# Design review: a minibinder against a Bacillaceae universal stress protein

The target is a universal stress protein from Bacillaceae, and the sequence shown may be only one domain of it. No binding was measured for this review: structures and outcomes alike are computed.

Target sequence: MIIMYKNILVPIDGSDGSRQALAIGTDLAKKDEAELTVVLVNEEMVMPSYRAGYPISGQHPGVLEKDLRQADASVERHQEFLSEAKSDVQTRHPKVTTQLLEGEPAHSICEYAERKDMDIIVIGSRGLSGLKKLVLGSVSQKVVSHANCPVLVAK

The site combines several surfaces. The target's first five residues, Met1 to Tyr5, lie beside a helix carrying Ile24, Asp27, Leu28, Lys31 and Asp32. Next to these runs a strand, Val151 to Ala154, and beyond it are the helix residues Val144 and Ser145 and the loop from Ala147 to Pro150. Much of the surface is greasy, but charged side chains and exposed backbone groups break it up.

The binder is a 78-residue minibinder. Its first helix lay against the target's helix and first residues, while its first strand paired, backbone to backbone, with the target strand at Val151 and Val153.

Starting design: DEEIERIVELLDELGASIAFFKLNGKEVYIVKDPDGNYIVRVFEEKDGRFRKFKAIIEKKESLIEFLRILRELRELSQ

Modelled complex:
């Protein structure tokens, strides 16, 4: 290959499309001997839930602490998911890193790719099963629209 | 040049259904259909004008040449 990508980014979310994207991204990384970065975006709300009409006060410190524990548990679950994905990839390609991102998925993915100078993004679709057209999810469509590097969309 | 060829090869080798990239200010989408043809859509917004172009290309080499021509164009003429 005359052109070799060095930094490949694969966002995942547990869907079949993201698993296909990870397989494709791993194969590309093997061919190019590239660094593969697998990212998962934690978009779960870390802010306390508030009922309409109630001001925030210091009268409920236990509620805030419970919300922080739920946020920590959410991070732990997402990290476990990433660890499993990393283990699966490492059997085929040991140059793999994982990163948990926080926030809105498409923005976080594109910001990370730009900040880390990713050469290419491999992202999943909602699938082609029973359809003649590729169906992009909202995250995939936004990534395609905003990325500063090439994007491959897995079927 | 070589990135163009690589992206086209990835459509064939890795089972990717679509490639998207920017080429001299143009947004390029390439889909390989089941018959083996390449469906290319090009979009450009420049000076407040929106232009689009669609081509169906049968040969990989012709696709690469078309993309090279697109890279050298200052703007779509349509």

Mutant 1. The edits were tyrosine in place of Leu14 and asparagine in place of Gly15. On the binder's first helix, Leu14 sat against target Ile24 and Leu28; Gly15, in the following loop, only grazed Ile24 and Lys155. The pair is predicted to be strongly beneficial, and it became the parent. Tyr14 kept Ile24 and gained a hydrogen bond to Asp27, while Asn15 made no lasting contact. Tyrosine probably suits this spot because it is both aromatic and polar, though the two edits were not separated.

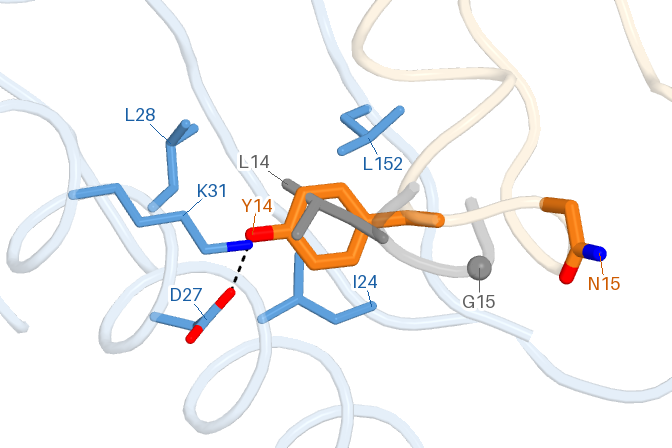
Tyrosine in place of Leu14 and asparagine in place of Gly15, near target Ile24, Asp27, Leu28, Lys31 and Leu152; old side chains are gray, new ones orange and target residues blue. Here and below, any dashes link polar atoms that lie close in one sampled model; only those that persist from model to model count as bonds in the text.

Mutant 2. The edit was tyrosine in place of Lys22, a residue on the binder's first strand that lightly touched target Ser145 and Ala147. This mutant ranked worse, and the parent stood. Tyr22 held no lasting contact of its own, although the binder's Tyr29 now rested on Val144. The contacts lost were so slight that they do not really explain the drop.

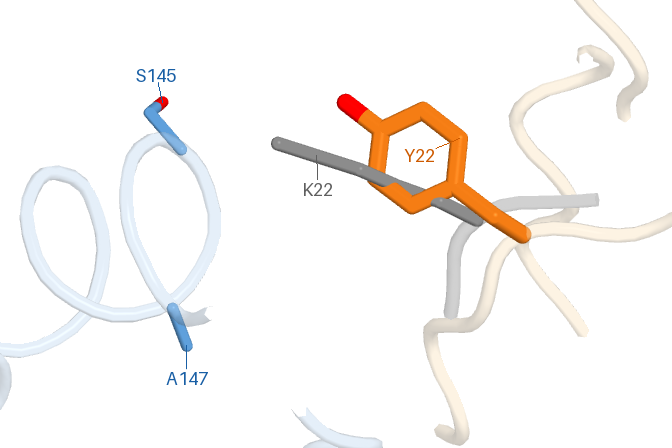
Tyrosine in place of Lys22, near target Ser145 and Ala147.

Mutant 3. Arginine in place of Glu9 was combined with alanine in place of Tyr14, both on the first helix. Glu9 made only a faint contact with target Met1, whereas Tyr14 covered Ile24 and hydrogen-bonded to Asp27. Predicted affinity was far lower, so neither edit was kept. The binding arrangement could not be modelled reliably, which leaves no new contacts to compare. Alanine is too small to replace what tyrosine offered, a likely part of the loss, but the share due to Arg9 is unknown.

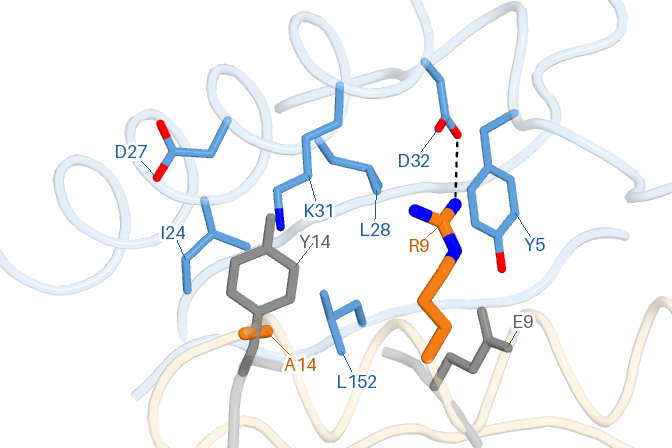
Alanine in place of Tyr14 and arginine in place of Glu9, near target Tyr5, Ile24, Asp27, Leu28, Lys31, Asp32 and Leu152.

Mutant 4. Methionine replaced Glu5, a first-helix residue with no lasting hold on the target. The edit is predicted to be neutral, and the parent was retained. Met5 made no lasting contact either, which fits the lack of effect.

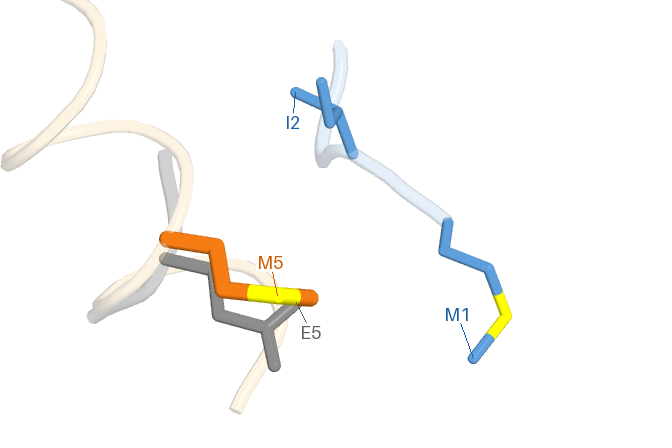
Methionine in place of Glu5, near target Met1 and Ile2.

Mutant 5. The edit was lysine in place of Phe20, on the first strand. Phe20 lay against target Val144 and Val153, and its backbone hydrogen-bonded to Val151. The change is expected to help, and this mutant became the new parent. Lys20 kept the backbone pairing and the contact with Val144, touched Val151, and added side-chain hydrogen bonds to the backbone of Val144 and Ala147. Its long, charged side chain probably suits these exposed polar groups better than a phenyl ring does.

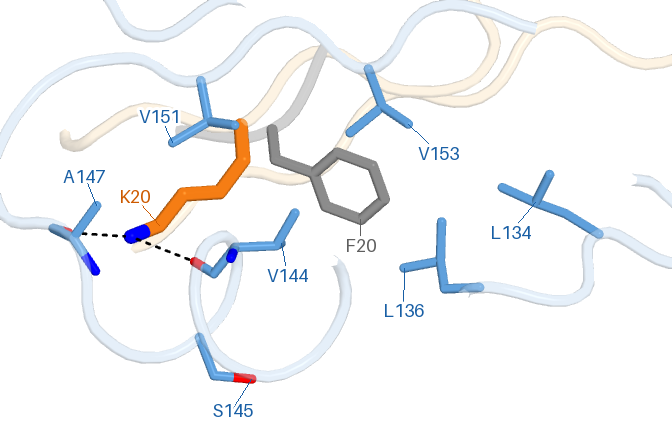
Lysine in place of Phe20, near target Leu134, Leu136, Val144, Ser145, Ala147, Val151 and Val153.

Mutant 6. Threonine was placed at the same position, replacing Lys20 and its hydrogen bonds to the backbone of target Val144 and Ala147. The edit is predicted to be strongly deleterious; the parent was unchanged. Thr20 still met Val144 and kept the backbone pairing with Val151, but both side-chain hydrogen bonds disappeared. Threonine is probably too short to replace them.

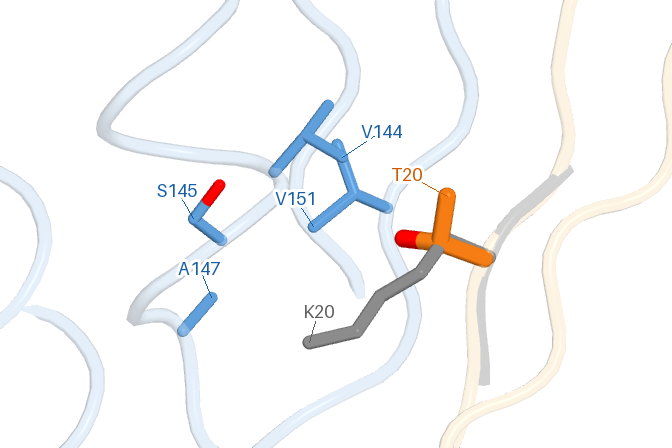
Threonine in place of Lys20, near target Val144, Ser145, Ala147 and Val151.

Mutant 7. Two neighbors on the first strand changed: valine in place of Ala19, which brushed target Val151 and Leu152, and glutamate in place of Lys20, with its hydrogen bonds to the backbone of Val144 and Ala147. The combination ranked far worse and was dropped. Val19 touched the target as lightly as alanine had. Glu20 kept the backbone pairing and Val144 but lost the side-chain hydrogen bonds, even though the binder's Lys22 picked up one to the backbone of Ala147. Swapping a positive charge for a negative one may be to blame, but Val19 cannot be cleared.

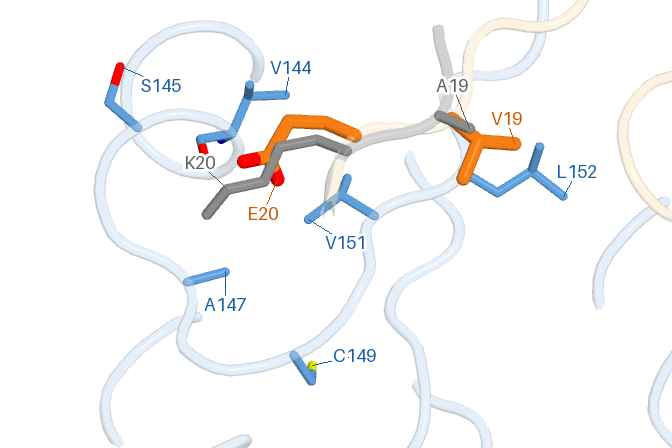
Glutamate in place of Lys20 and valine in place of Ala19, near target Val144, Ser145, Ala147, Cys149, Val151 and Leu152.

Mutant 8. Methionine replaced Ile18, a first-strand residue that covered target Leu136 and Val153 while its backbone paired with Val153. Predicted affinity was higher, and the edit was carried forward in a new parent. Met18 kept Val153 and its backbone pairing, giving up Leu136 for Val144. The longer, flexible side chain may fit this greasy patch better.

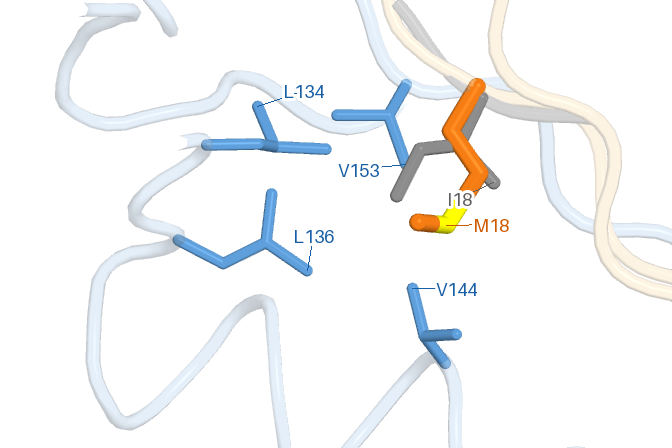
Methionine in place of Ile18, near target Leu134, Leu136, Val144 and Val153.

Mutant 9. Phenylalanine was returned to position 20, now alongside Met18. The Lys20 it replaced touched target Val144 and hydrogen-bonded to the backbone of Val144 and Ala147. The edit is expected to hurt, and the parent kept its lysine. Phe20 lay on both Val144 and Val151 and kept the backbone pairing, but could not replace the side-chain hydrogen bonds. The added greasy contact apparently did not make up for them.

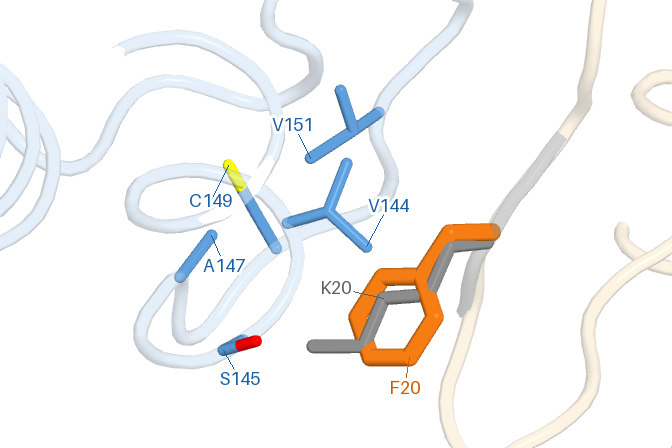
Phenylalanine in place of Lys20, near target Val144, Ser145, Ala147, Cys149 and Val151.

Mutant 10. Lysine in place of Arg6 was joined by valine in place of Met18. First-helix Arg6 formed a salt bridge with target Asp32, hydrogen-bonded to the backbone of Ile3 and touched Tyr5; Met18 covered Val144 and Val153. The pair is predicted to diminish binding greatly, and the parent remained. Lys6 preserved the salt bridge and hydrogen bond and even touched Ile2 and Ile3, whereas Val18 lost Val144. The shorter valine is therefore a plausible culprit, but not an isolated one.

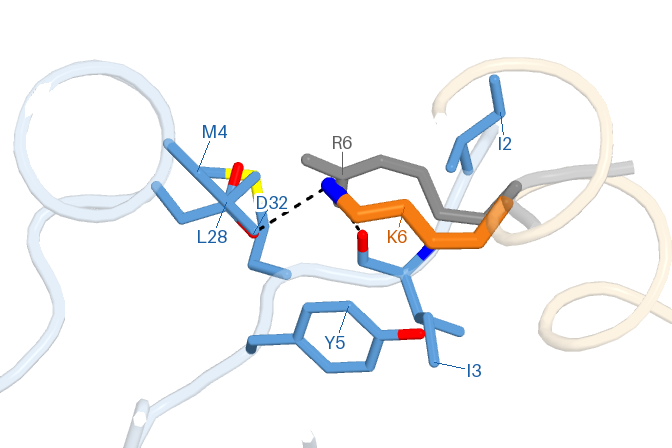
Lysine in place of Arg6, near target Ile2, Ile3, Met4, Tyr5, Leu28 and Asp32.

Mutant 11. Aspartate replaced Glu3, which skimmed target Ile3 and Pro150 from the first helix, and glutamate replaced Pro34, a loop residue without lasting contact. Together they ranked about level with the parent, which was kept. Asp3 hydrogen-bonded to the backbone of Ile3, and Glu34 reached Lys132. Why these extra contacts brought no predicted gain is not clear.

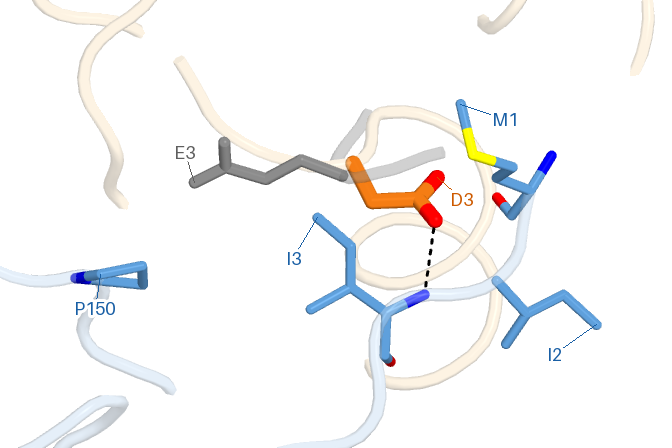
Aspartate in place of Glu3, near target Met1, Ile2, Ile3 and Pro150.

Mutant 12. The edits were glutamine in place of Ala19, which lightly touched target Val151 and Leu152, and methionine in place of Tyr29, a second-strand residue resting on Val144. The mutant is predicted to bind far more weakly, and the parent stayed. The binder settled differently: Gln19 now met Val144 and Val151 and took up backbone pairing with Val151, Met29 lost its hold, and Arg6 and Leu10 gave up contacts with Tyr5 and Leu28. The bulkier, polar glutamine may have disturbed the fit, but the loss of Tyr29 is mixed in.

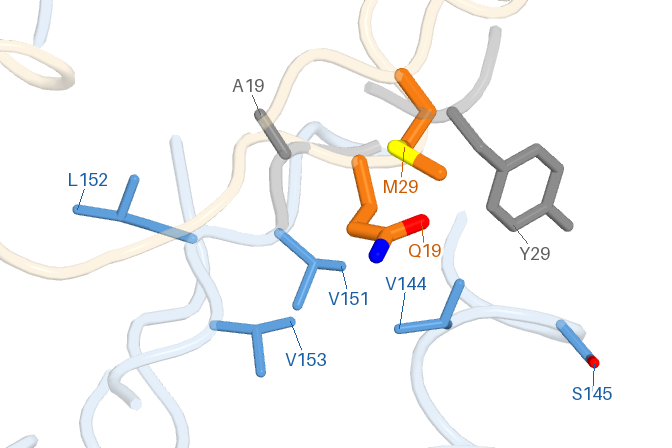
Glutamine in place of Ala19 and methionine in place of Tyr29, near target Val144, Ser145, Val151, Leu152 and Val153.

Mutant 13. Phenylalanine took the place of Leu10, which covered target Tyr5, Leu28 and Leu152 from the first helix, and isoleucine the place of Ala19, with its light touches on Val151 and Leu152. A large loss was predicted, and the parent held. Phe10 kept all three contacts and added Ile120, and Ile19 pressed on Leu152, yet Arg6 lost its hydrogen bond to the backbone of Ile3 and came near Lys31, a like charge. The added bulk perhaps pushed the helix out of its best fit; which edit mattered more is unknown.

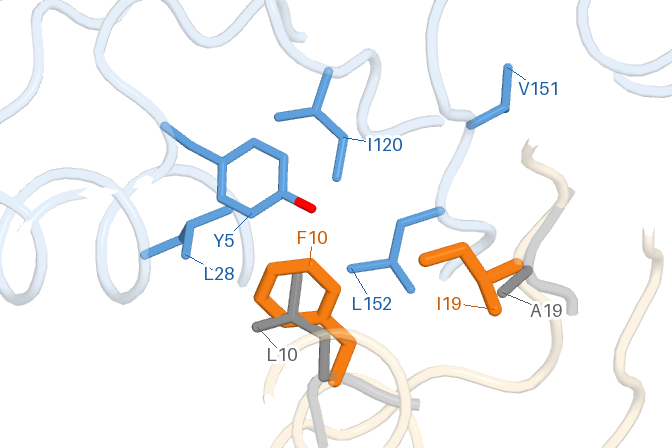
Phenylalanine in place of Leu10 and isoleucine in place of Ala19, near target Tyr5, Leu28, Ile120, Val151 and Leu152.

Mutant 14. Aspartate replaced Glu27, a second-strand residue that just reached target Ser145. The outcome was predicted to be neutral, and the parent was not replaced. Asp27 of the binder had no lasting contact, and Lys22 exchanged its hydrogen bond with Asn148 for simple contact. The charge was unchanged and little had been at stake.

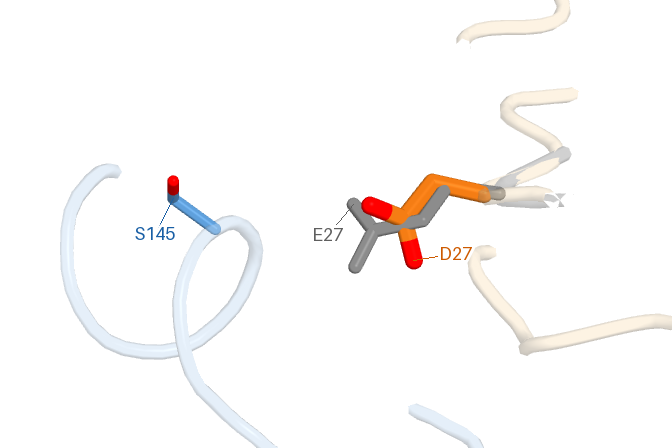
Aspartate in place of Glu27, near target Ser145.

Mutant 15. Glutamate in place of Ala16, a loop residue against target Leu152, came with leucine in place of Tyr29, which rested on Val144. This mutant ranked worse, so the parent continued. Glu16 formed a salt bridge with Lys155 and touched Leu128, but Leu29 only skimmed Val144, Leu10 lost Leu152, and Ser17 lost its backbone hydrogen bond to Val153. The new salt bridge evidently did not offset the rest, and the two edits cannot be told apart.

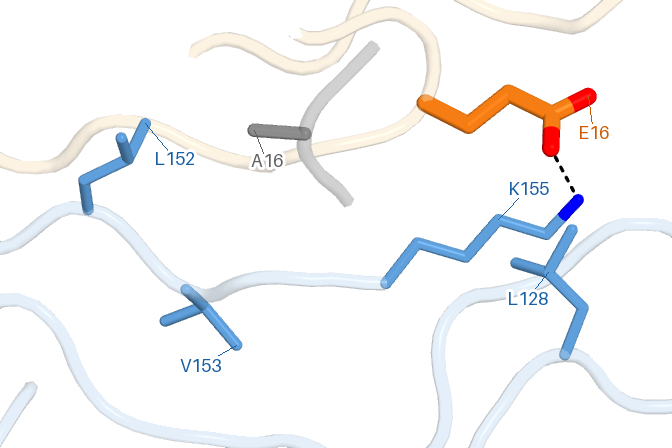
Glutamate in place of Ala16, near target Leu128, Leu152, Val153 and Lys155.

Mutant 16. Glutamate alone replaced Arg6, which held target Asp32 by a salt bridge, hydrogen-bonded to the backbone of Ile3 and touched Tyr5. The edit is predicted to be deleterious, and arginine stayed in the parent. Glu6 touched Met4 and Tyr5 but sat near Asp32, and the binder's Glu2 lost Met1 and Ile3. Repulsion between like charges, where there had been attraction, is the likely reason.

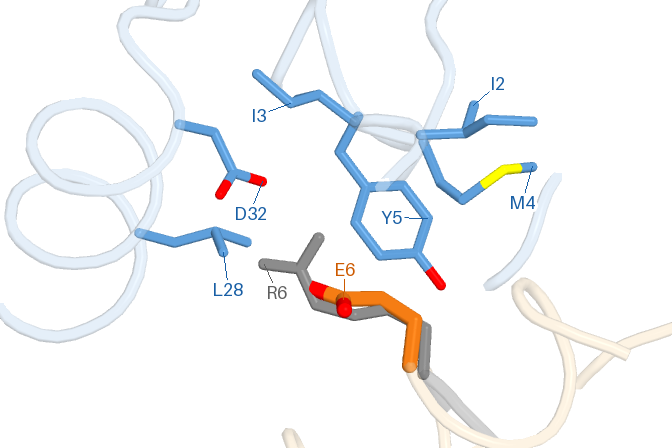
Glutamate in place of Arg6, near target Ile2, Ile3, Met4, Tyr5, Leu28 and Asp32.

Mutant 17. Phenylalanine replaced Ala16, which sat on target Leu152, and glutamate replaced Lys22, which hydrogen-bonded to Asn148. Predicted affinity fell sharply, and the parent was kept. Phe16 spread over Ile24, Val122, Leu152, Val153 and Ala154, while Glu22 made no lasting contact. Phe16's wider contact does not explain the fall; the lost Lys22 hydrogen bond may contribute, but the edits were not separated.

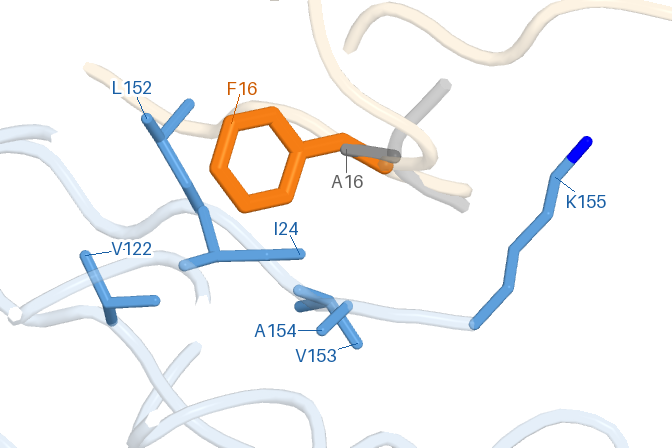
Phenylalanine in place of Ala16, near target Ile24, Val122, Leu152, Val153, Ala154 and Lys155.

The best design overall was therefore mutant 8, which carries Tyr14, Asn15, Met18 and Lys20. It is predicted to be far better than the starting design, with a confidently modelled interface.

Final design: DEEIERIVELLDEYNASMAKFKLNGKEVYIVKDPDGNYIVRVFEEKDGRFRKFKAIIEKKESLIEFLRILRELRELSQ

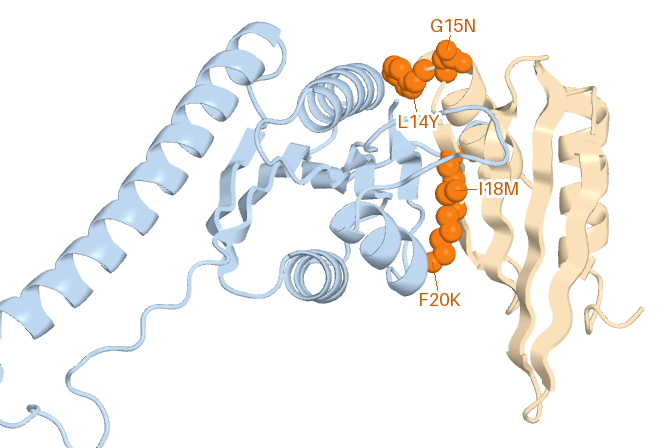
The whole final complex, with the target in pale blue, the binder in pale orange, and side chains that differ from the start as orange spheres.

What this target wants, as far as the predictions show, is a greasy interface with polar groups at particular points. Position 20 gives the clearest lesson: lysine, hydrogen-bonding to the backbone of target Val144 and Ala147, was favored over phenylalanine and threonine in single edits, and glutamate also failed, though alongside Val19. Position 6 favors a positive charge facing Asp32. Glutamate hurt there on its own; lysine kept the contacts but was tried only with Val18, so it remains open.

At position 14, the predictions favor tyrosine, which can meet Ile24 and Asp27 together, although both tests included a second edit. Position 18 favors a long, greasy side chain: methionine beat isoleucine directly, while valine's failure is clouded by Lys6. Leu10, over Tyr5, Leu28 and Leu152, and Tyr29, on Val144, are best left alone for now, since their replacements appeared only in losing pairs.

Small residues look safest at positions 16 and 19, where every larger replacement came in a losing pair, so this is a caution rather than a rule. Lysine is favored at position 22: tyrosine ranked worse alone, and glutamate failed alongside Phe16. Positions 3, 5, 27 and 34 seem tolerant of the changes tried. Above all, extra contact did not reliably bring a better prediction; keeping the well-placed hydrogen bonds and matching charge to charge appears to matter more.